Mutating a nanobody against the C2 domain of AGE-1

The target was the C2 PI3K-type domain of phosphatidylinositol 3-kinase age-1 from Caenorhabditis briggsae.

Target sequence: LDSNLMIRPVNVTGLPFTASHDIYLGMEFKVYVGTLTLATIKIPRVPTTKLVWKREFFTFDLYMKDMPPSAILSVRVYSMKTTKMKEEIELGWVNISLSDWRDELRQGQIKLNLWGPEPSANRSRIGHNGAKIGTSLSVTVEISSHGRRVKMPNEAQYK

Starting nanobody, numbered sequentially rather than by an antibody scheme: EVQLVESGGGVVQPGGSLRLSCAASGFALSENRMYWYRQAAGIERELIASIAPLGRTTYADSVKGRFTISRDNSENTMYLQMNSLRAEDTGLYYCVKRISGYSYSGKGKKVWGQGTLVTVSS

Structure prediction before any mutation:
């Protein structure tokens, strides 16, 4: 059974500014192993006055058989003004393991507290600590492989 | 700018071999699942092989055991070794990159090369 990794944004809370029709929020989901990026999705931006995403998942061009348990999801959140849409301002980030302690894909809704963009020198840090430094920003995402429990394969399958 | 350029096509007799190349620019092959498609005249394009970023390969039943996809990450080039060629392998061969995610439509966008022609004829 070969199923794709699917992720969707559910909500965002704790914006460090007052919502405005002039400001949009964007997100980036990146999956990587060690230093190798396996896939990146930029989530279509939404107005900060209407932080609503459809329940439809974004499907990665990654199959569960392509990802070892060491795979990491990176979430980055950006803002941009309607007058300068190419000028993205990072608001926060977090990295999490895609696997749980049984080497199975973490599925369901997961609330992620984000690091701020400035104080953390170690951008490869895994997890989050609820720190007050930098942001109060949180993102809830939903992760799925079509509702099936999925054992992520060991690296010996990748030659 | 993302570009894919195929080469290595030609005319070969049944049972022969060819090695196709796909030179990629504007992105790293090692970070993207890459595909080979082919198209015979009057037929829809057919996915025949793929290689994942960590090296896992897949093949259509029609080519399994005869074709081998590979890549050289240092040259940013993908290959398709085609052995035991048959008349039905004749067609235009494309290398393809998908945009790494999609939403709402259920389809990912693809970037195609220009194709390289393979003709298997006696």
């Amino acid at each position: 059974l070969d199923s794709n990794l699917m992720i969707r944004p559910v909500n965002v809370t704790g914006l460090p500014f007052t919502a405005s029709h002039d400001i949009y929020l964007g997100m980036e989901f990146k999956v990587y192993v060690g230093t190798l990026t396996l896939a990146t999705i930029k989530i279509p931006r939404v107005p900060t006055t209407k932080l609503v995403w459809k329940r439809e998942f974004f499907t990665f061009d990654l199959y569960m058989k392509d990802m070892p348990p060491s795979a990491i999801l990176s979430v980055r959140v950006y803002s941009m003004k309607t007058t300068k849409m190419k000028e993205e301002i990072e608001l926060g980030w977090v990295n999490i393991s895609l696997s749980d302690w049984r080497d199975e894909l973490r599925q369901g809704q997961i609330k992620l507290n984000l690091w701020g963009p400035e104080p953390s020198a170690n951008r490869s840090r895994i997890g989050h600590n609820g720190a007050k430094i930098g942001t109060s920003l949180s993102v809830t995402v939903e992760i799925s492989s079509h509702g099936r429990r999925v054992k992520m394969p060991n690296e010996a399958q990748y030659k | 700018e993302v570009q894919l350029v195929e080469s290595g096509g030609g005319v070969v007799q049944p049972g022969g071999s060819l090695r196709l190349s796909c030179a990629a620019s504007g992105f790293a092959l090692s970070e993207n699942r890459m595909y080979w498609y082919r198209q015979a005249a009057g037929i829809e394009r057919e996915l025949i092989a793929s290689i994942a970023p960590l090296g896992r390969t897949t093949y259509a039943d029609s080519v399994k055991g005869r074709f081998t996809i590979s890549r050289d990450n240092s040259e940013n080039t993908m290959y398709l070794q085609m052995n035991s060629l048959r008349a039905e392998d004749t067609g235009l061969y494309y290398c393809v990159k998908r945009i790494s995610g999609y939403s709402y439509s259920g389809k990912g966008k693809k970037v195609w090369g220009q194709g390289t022609l393979v003709t298997v004829s006696s």

All structures and binding outcomes here were predicted by a computer model, not measured.

The first round changed the binder from L to I at position 29, Y to W at 102 and S to P at 103. Predicted affinity increased, and this design became the current lead. In CDR3, W102 kept the tyrosine's backbone pairing with target T59 and extended its packing to target F60 and D61, while P103 settled against target E56. Position 29 stayed out of contact. The larger ring plausibly helped, although the mutations were not separated.

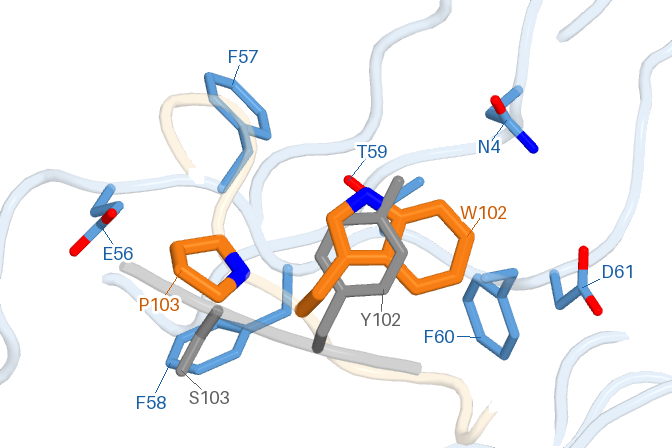
Y to W at 102 and S to P at 103, with old side chains gray, new ones orange and target residues, including E56 and T59 to D61, blue. These views use one predicted model apiece and draw its polar contacts as dashes; the text follows the consensus of the predictions, so the two can differ.

Round two, W to S at position 102, was predicted to weaken binding. Serine retained none of the indole's contacts with target T59 to D61, and binder P103 and Y104 lost contacts too. A large side chain here appeared to steady the neighbouring loop.

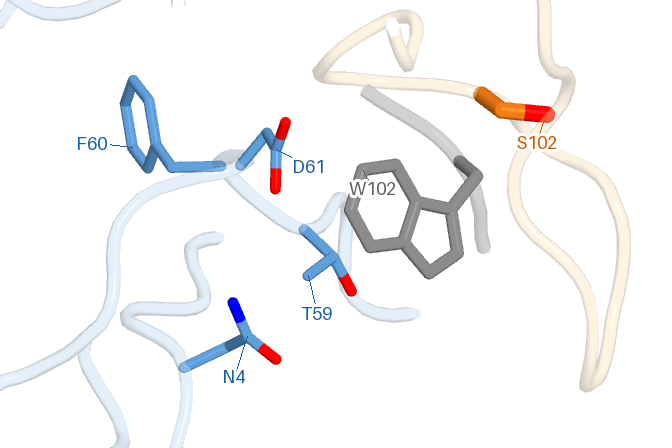
W to S at 102, beside target T59, F60 and D61.

Round three combined W to Y at position 102 with P to A at 103, and predicted affinity decreased. The tyrosine left target T59 for K54, E56 and F58, while the alanine backbone bonded to target F57. The loop seemed to have slid into a less favourable arrangement.

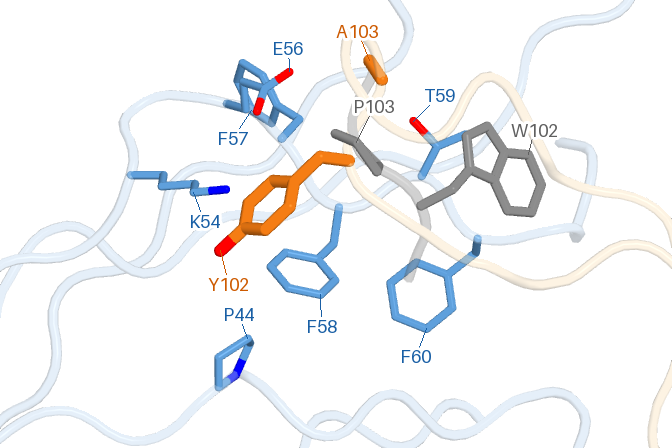
W to Y at 102 and P to A at 103, with target K54 and E56 to F60.

In round four, P to S at position 103 and Y to P at 104 were expected to reduce affinity. Binder Y104 had lain against target M6 and H146 and paired with the F57 backbone. Proline, which has no amide hydrogen to donate, kept none of this. S103 took over the pairing, but W102 lost its own with target T59.

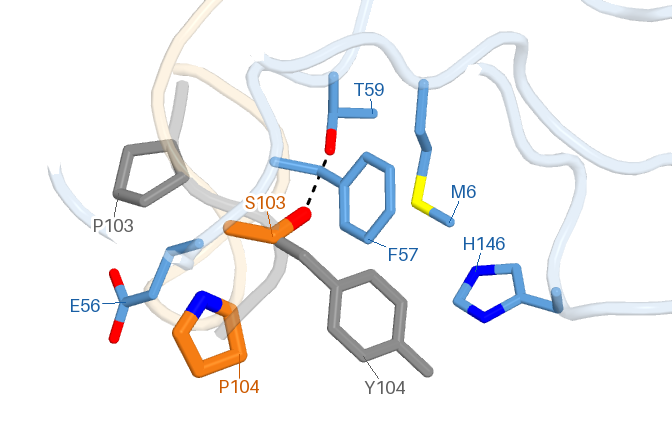
P to S at 103 and Y to P at 104, near target M6, F57 and H146.

Round five introduced L to V at position 54 and R to F at 98. By the model, this variant was far less likely to bind. In the current lead, L54 sat among target L36, L38, P68 and Y158, and R98 lay against target D61. Shortening the leucine or removing a positive charge beside an aspartate could each have been costly, but no reliable complex emerged to distinguish them.

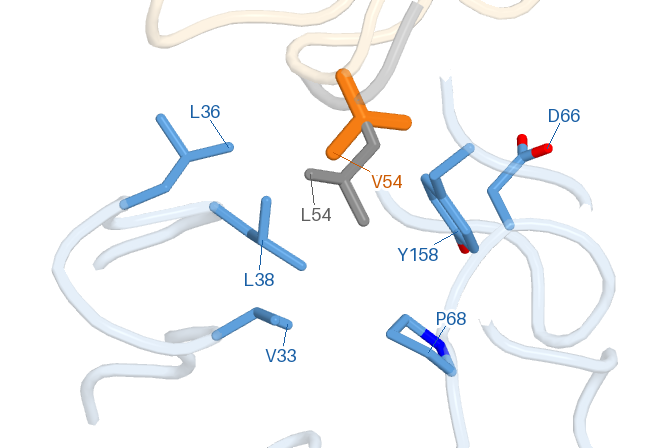
L to V at 54, among target L36, L38, P68 and Y158.

Round six made three mutations: R to N at position 33, T to D at 58 and I to L at 99. Predicted affinity decreased sharply. Position 33 exchanged a salt bridge with target D66 for hydrogen bonds to target D61, and binder Y35 moved from D61 to target Y63. Binder D58 only grazed target K65, and L99 made no lasting contact, leaving the cause unclear.

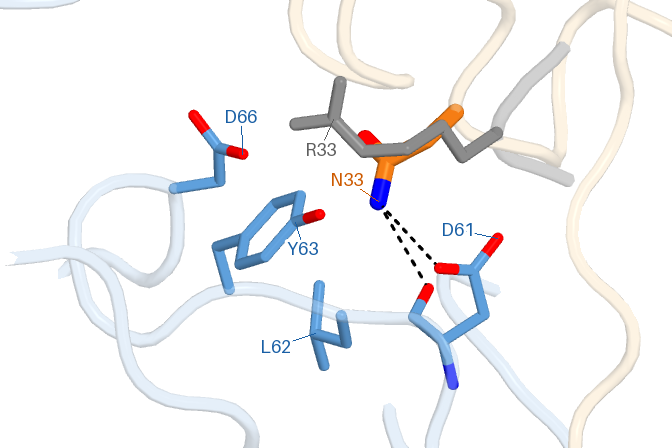
R to N at 33, with target D61, Y63 and D66.

In round seven, P to R at position 103 and Y to M at 104 were predicted to weaken binding greatly. Methionine lay against target E56, abandoning the tyrosine's contacts with M6 and H146. The backbone bond to target F57 again passed from binder position 104 to 103, suggesting that the proline had helped hold the loop in register.

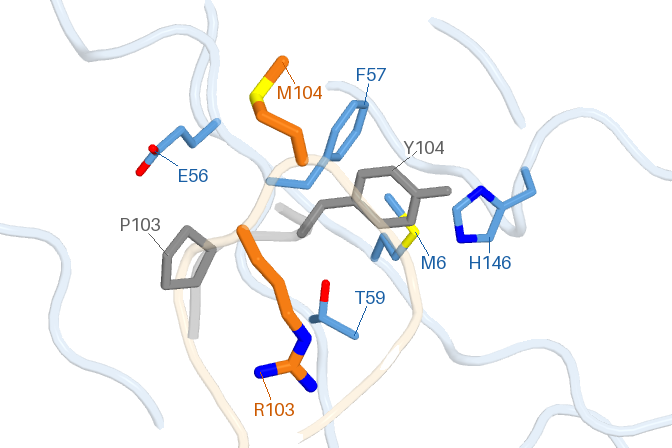
P to R at 103 and Y to M at 104, near target M6, E56, F57 and H146.

Round eight, T to W at position 57, was expected to reduce affinity. Neither residue engaged the target steadily, but binder L54 came away from target L36, L38 and Y158. The bulky ring may have disturbed CDR2 indirectly, at a cost that new contacts from binder E31 and E44 did not repay.

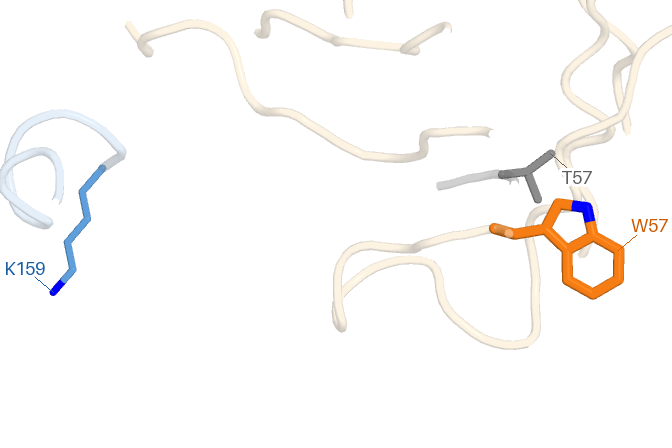
T to W at 57, with target K159.

Round nine paired R to N at position 33 with S to G at 105. Predicted affinity increased, and both mutations entered the current lead. Giving up the salt bridge to target D66, the short amide of N33 bonded to both the backbone and side chain of target D61. Glycine relinquished a hydrogen bond to target E56. Unlike in round six, binder Y35 stayed on D61, so the earlier loss probably depended on the accompanying mutations.

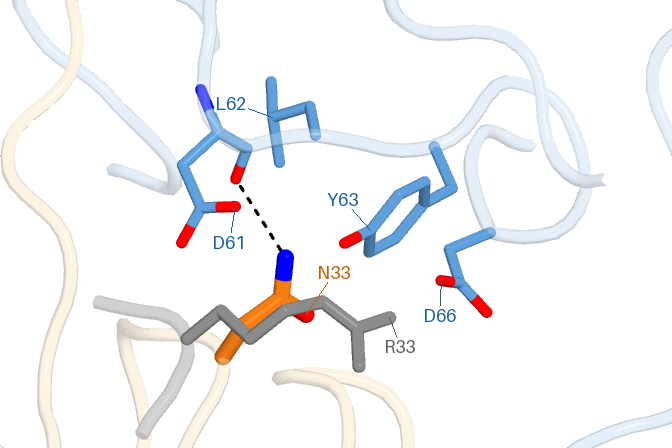
R to N at 33, beside target D61 to Y63 and D66.

In round ten, G to P at position 108 and K to L at 110 were predicted to strengthen binding, and both were kept. Neither position had a persistent target contact before or after, although binder R98 replaced Y35 as hydrogen-bond partner to target Y63. Proline may have stiffened CDR3, but the contacts did not explain the gain.

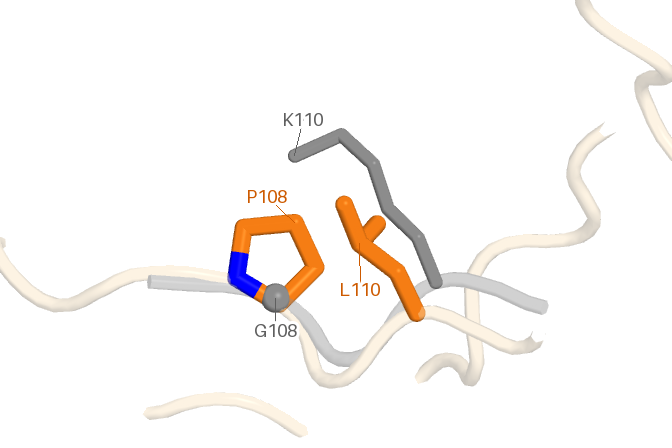
G to P at 108 and K to L at 110, with no target residue near enough to show.

Round eleven changed R to T at position 56, G to V at 101 and P to Y at 103. The model rated binding much less likely. Threonine could not replace the arginine's salt bridges to target D2 and D66. Valine reached target I41, F58 and F60 but lost the glycine's backbone bond to T59, while tyrosine lay on target E56 and F58. The added packing apparently did not offset the polar losses.

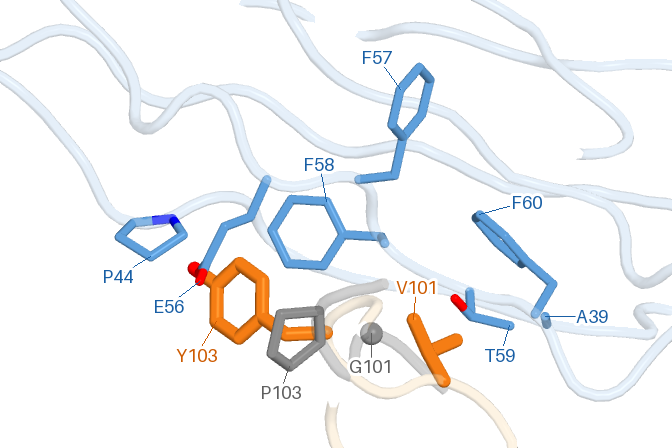
G to V at 101 and P to Y at 103, along target E56 to F60.

Round twelve, S to L at position 30 and S to H at 100, left predicted affinity about the same, and neither mutation was kept. Leucine made fuller contact with target L36. Histidine gained a bond to the target L38 backbone and packing on A39 and D61, but gave up F60. The extra contacts brought no evident benefit.

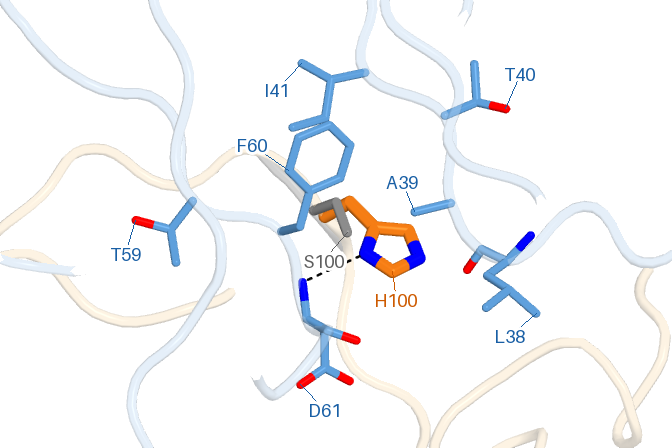
S to H at 100, with target L38 to I41, F60 and D61.

In round thirteen, E to Q at position 31 and W to A at 102 were expected to reduce affinity. Glutamine kept contact with target T37 but not L36. Alanine preserved the backbone bonds to target T59 without any of the indole's packing, which suggested that those bonds were only part of the position's contribution.

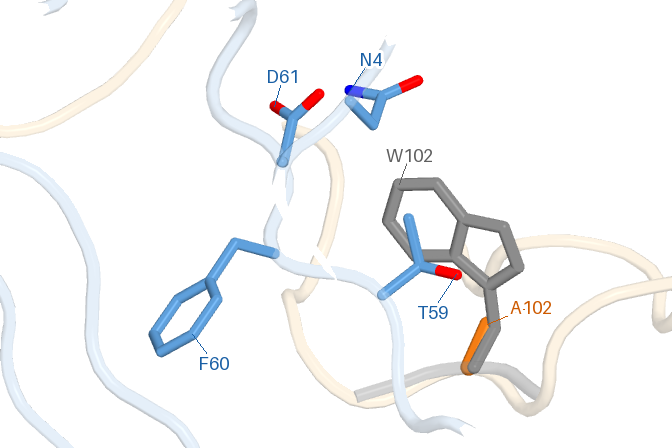
W to A at 102, facing target T59, F60 and D61.

Round fourteen applied W to Y at position 102 and P to A at 103 to the current lead. Predicted affinity decreased. This time the loop stayed in place, with Y102 on target T59 and A103 on target E56. The smaller ring, however, missed target F60 and D61, and binder N33 lost its bond to the D61 side chain.

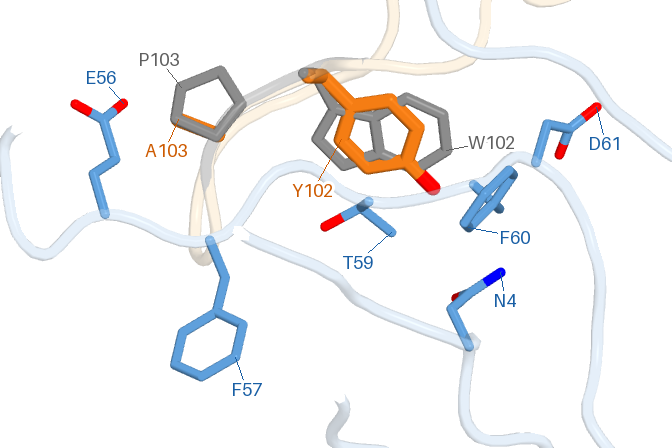
W to Y at 102 and P to A at 103, beside target E56 and T59 to D61.

Round fifteen brought Y to N at position 35, R to K at 98 and G to M at 101, which were predicted to weaken binding substantially. Lysine reproduced the arginine's contacts, but N35 lost the tyrosine's hold on target D61. Like valine before it, M101 packed against target I41 and F58 while losing the backbone bond to T59, a pairing that may need glycine's small size.

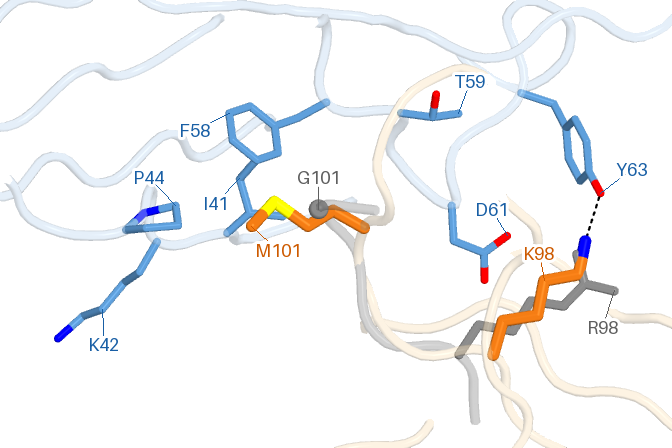
G to M at 101 and R to K at 98, near target I41, F58, T59, D61 and Y63.

With E to N at position 31 and W to Y at 102 in round sixteen, predicted affinity was essentially unchanged, and the current lead stood. N31 held target T37, while binder P53 picked up the vacated contact with target L36. Y102 again packed only on target T59. Tyrosine thus seemed tolerable beside P103, pointing to the alanine as a likely liability in round fourteen.

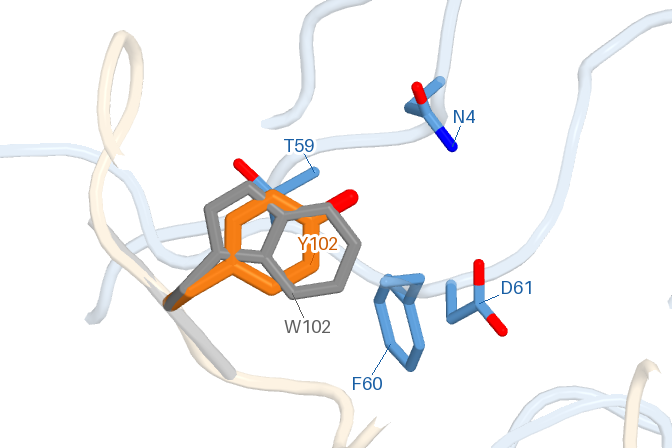
W to Y at 102, with target T59, F60 and D61.

Round seventeen combined S to W at position 30, N to H at 33 and W to Y at 102. Binding became slightly less likely, by the model. W30 leaned on target L36 and Y102 on target T59 and D61. Histidine touched target Y63 but lacked the asparagine's bonds to D61, and binder R56 lost its salt bridge to target D2. Either loss could have contributed.

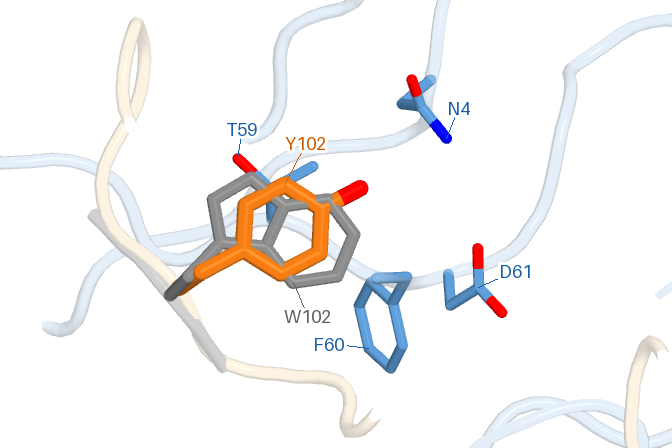
W to Y at 102, near target N4 and T59 to D61.

In round eighteen, N to M at position 33 and Y to N at 104 were expected to reduce affinity severely. The model could not place this binder with confidence. Methionine lacks the amide that had bonded to target D61, and asparagine offers less surface than tyrosine to target M6, but these explanations remained conjecture.

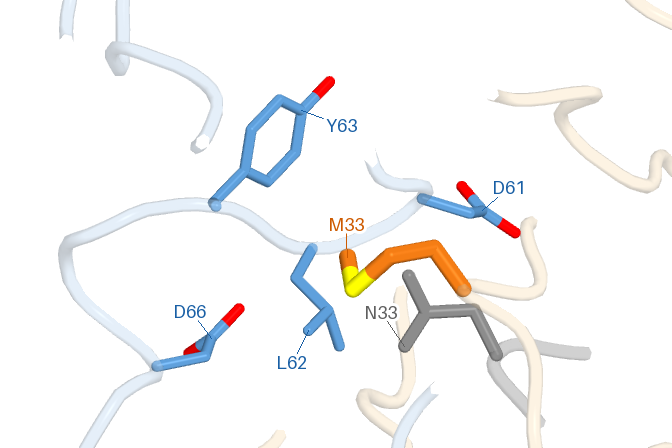
N to M at 33, with target D61, Y63 and D66.

Round nineteen, Y to E at position 104, was predicted to strengthen binding slightly and was carried forward. Glutamate kept the packing on target M6 and the backbone bond to F57, while losing contact with target H146. The ring therefore seemed dispensable, though no new contact accounted for the gain.

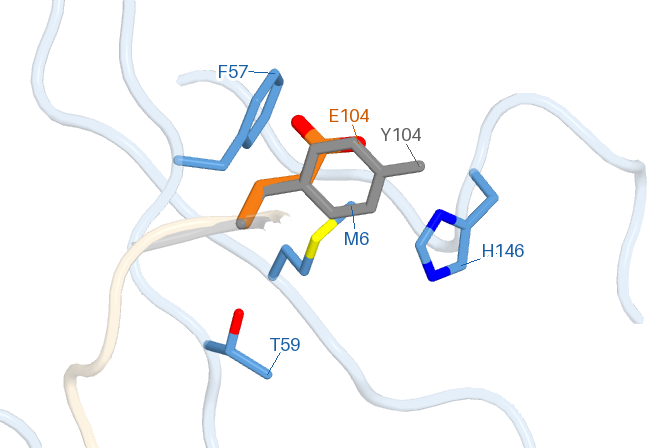
Y to E at 104, beside target M6, F57 and H146.

That design was the best overall, with a confidently modelled interface and far higher predicted affinity than the start. It carried I29, N33, W102, P103, E104, G105, P108 and L110.

Final sequence: EVQLVESGGGVVQPGGSLRLSCAASGFAISENNMYWYRQAAGIERELIASIAPLGRTTYADSVKGRFTISRDNSENTMYLQMNSLRAEDTGLYYCVKRISGWPEGGKPKLVWGQGTLVTVSS

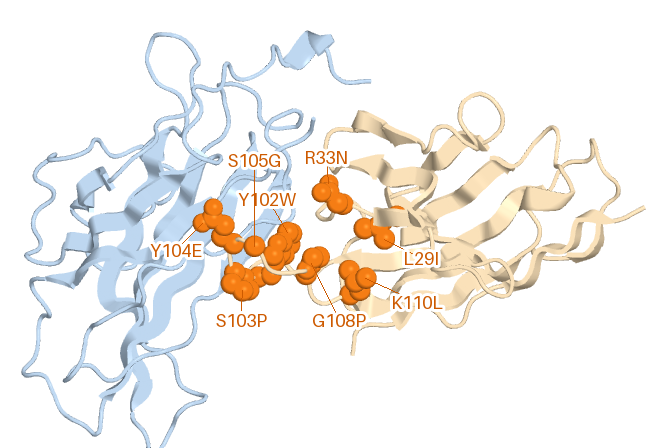
The final complex, with the target pale blue, the binder pale orange and side chains that differ from the start as orange spheres.

Against this target, the predictions favoured a CDR3 whose backbone paired with target F57 and T59. That meant glycine at binder position 101, an aromatic ring at 102, proline at 103, and a residue at 104 that reached target M6 while keeping the pairing, as glutamate and tyrosine did. Target D61 was best met by polar partners at binder N33, Y35, R98 and S100. In CDR2, the favoured designs kept hydrophobic L54 against target L36, L38, P68 and Y158, and positive R56 between target D2 and D66, although neither was mutated alone.

The predictions disfavoured small residues at binder position 102, tryptophan at 57, and combinations that added bulk at 101, removed P103 or pulled Y35 off target D61. New packing was generally a poor exchange for backbone pairing or the R56 salt bridges.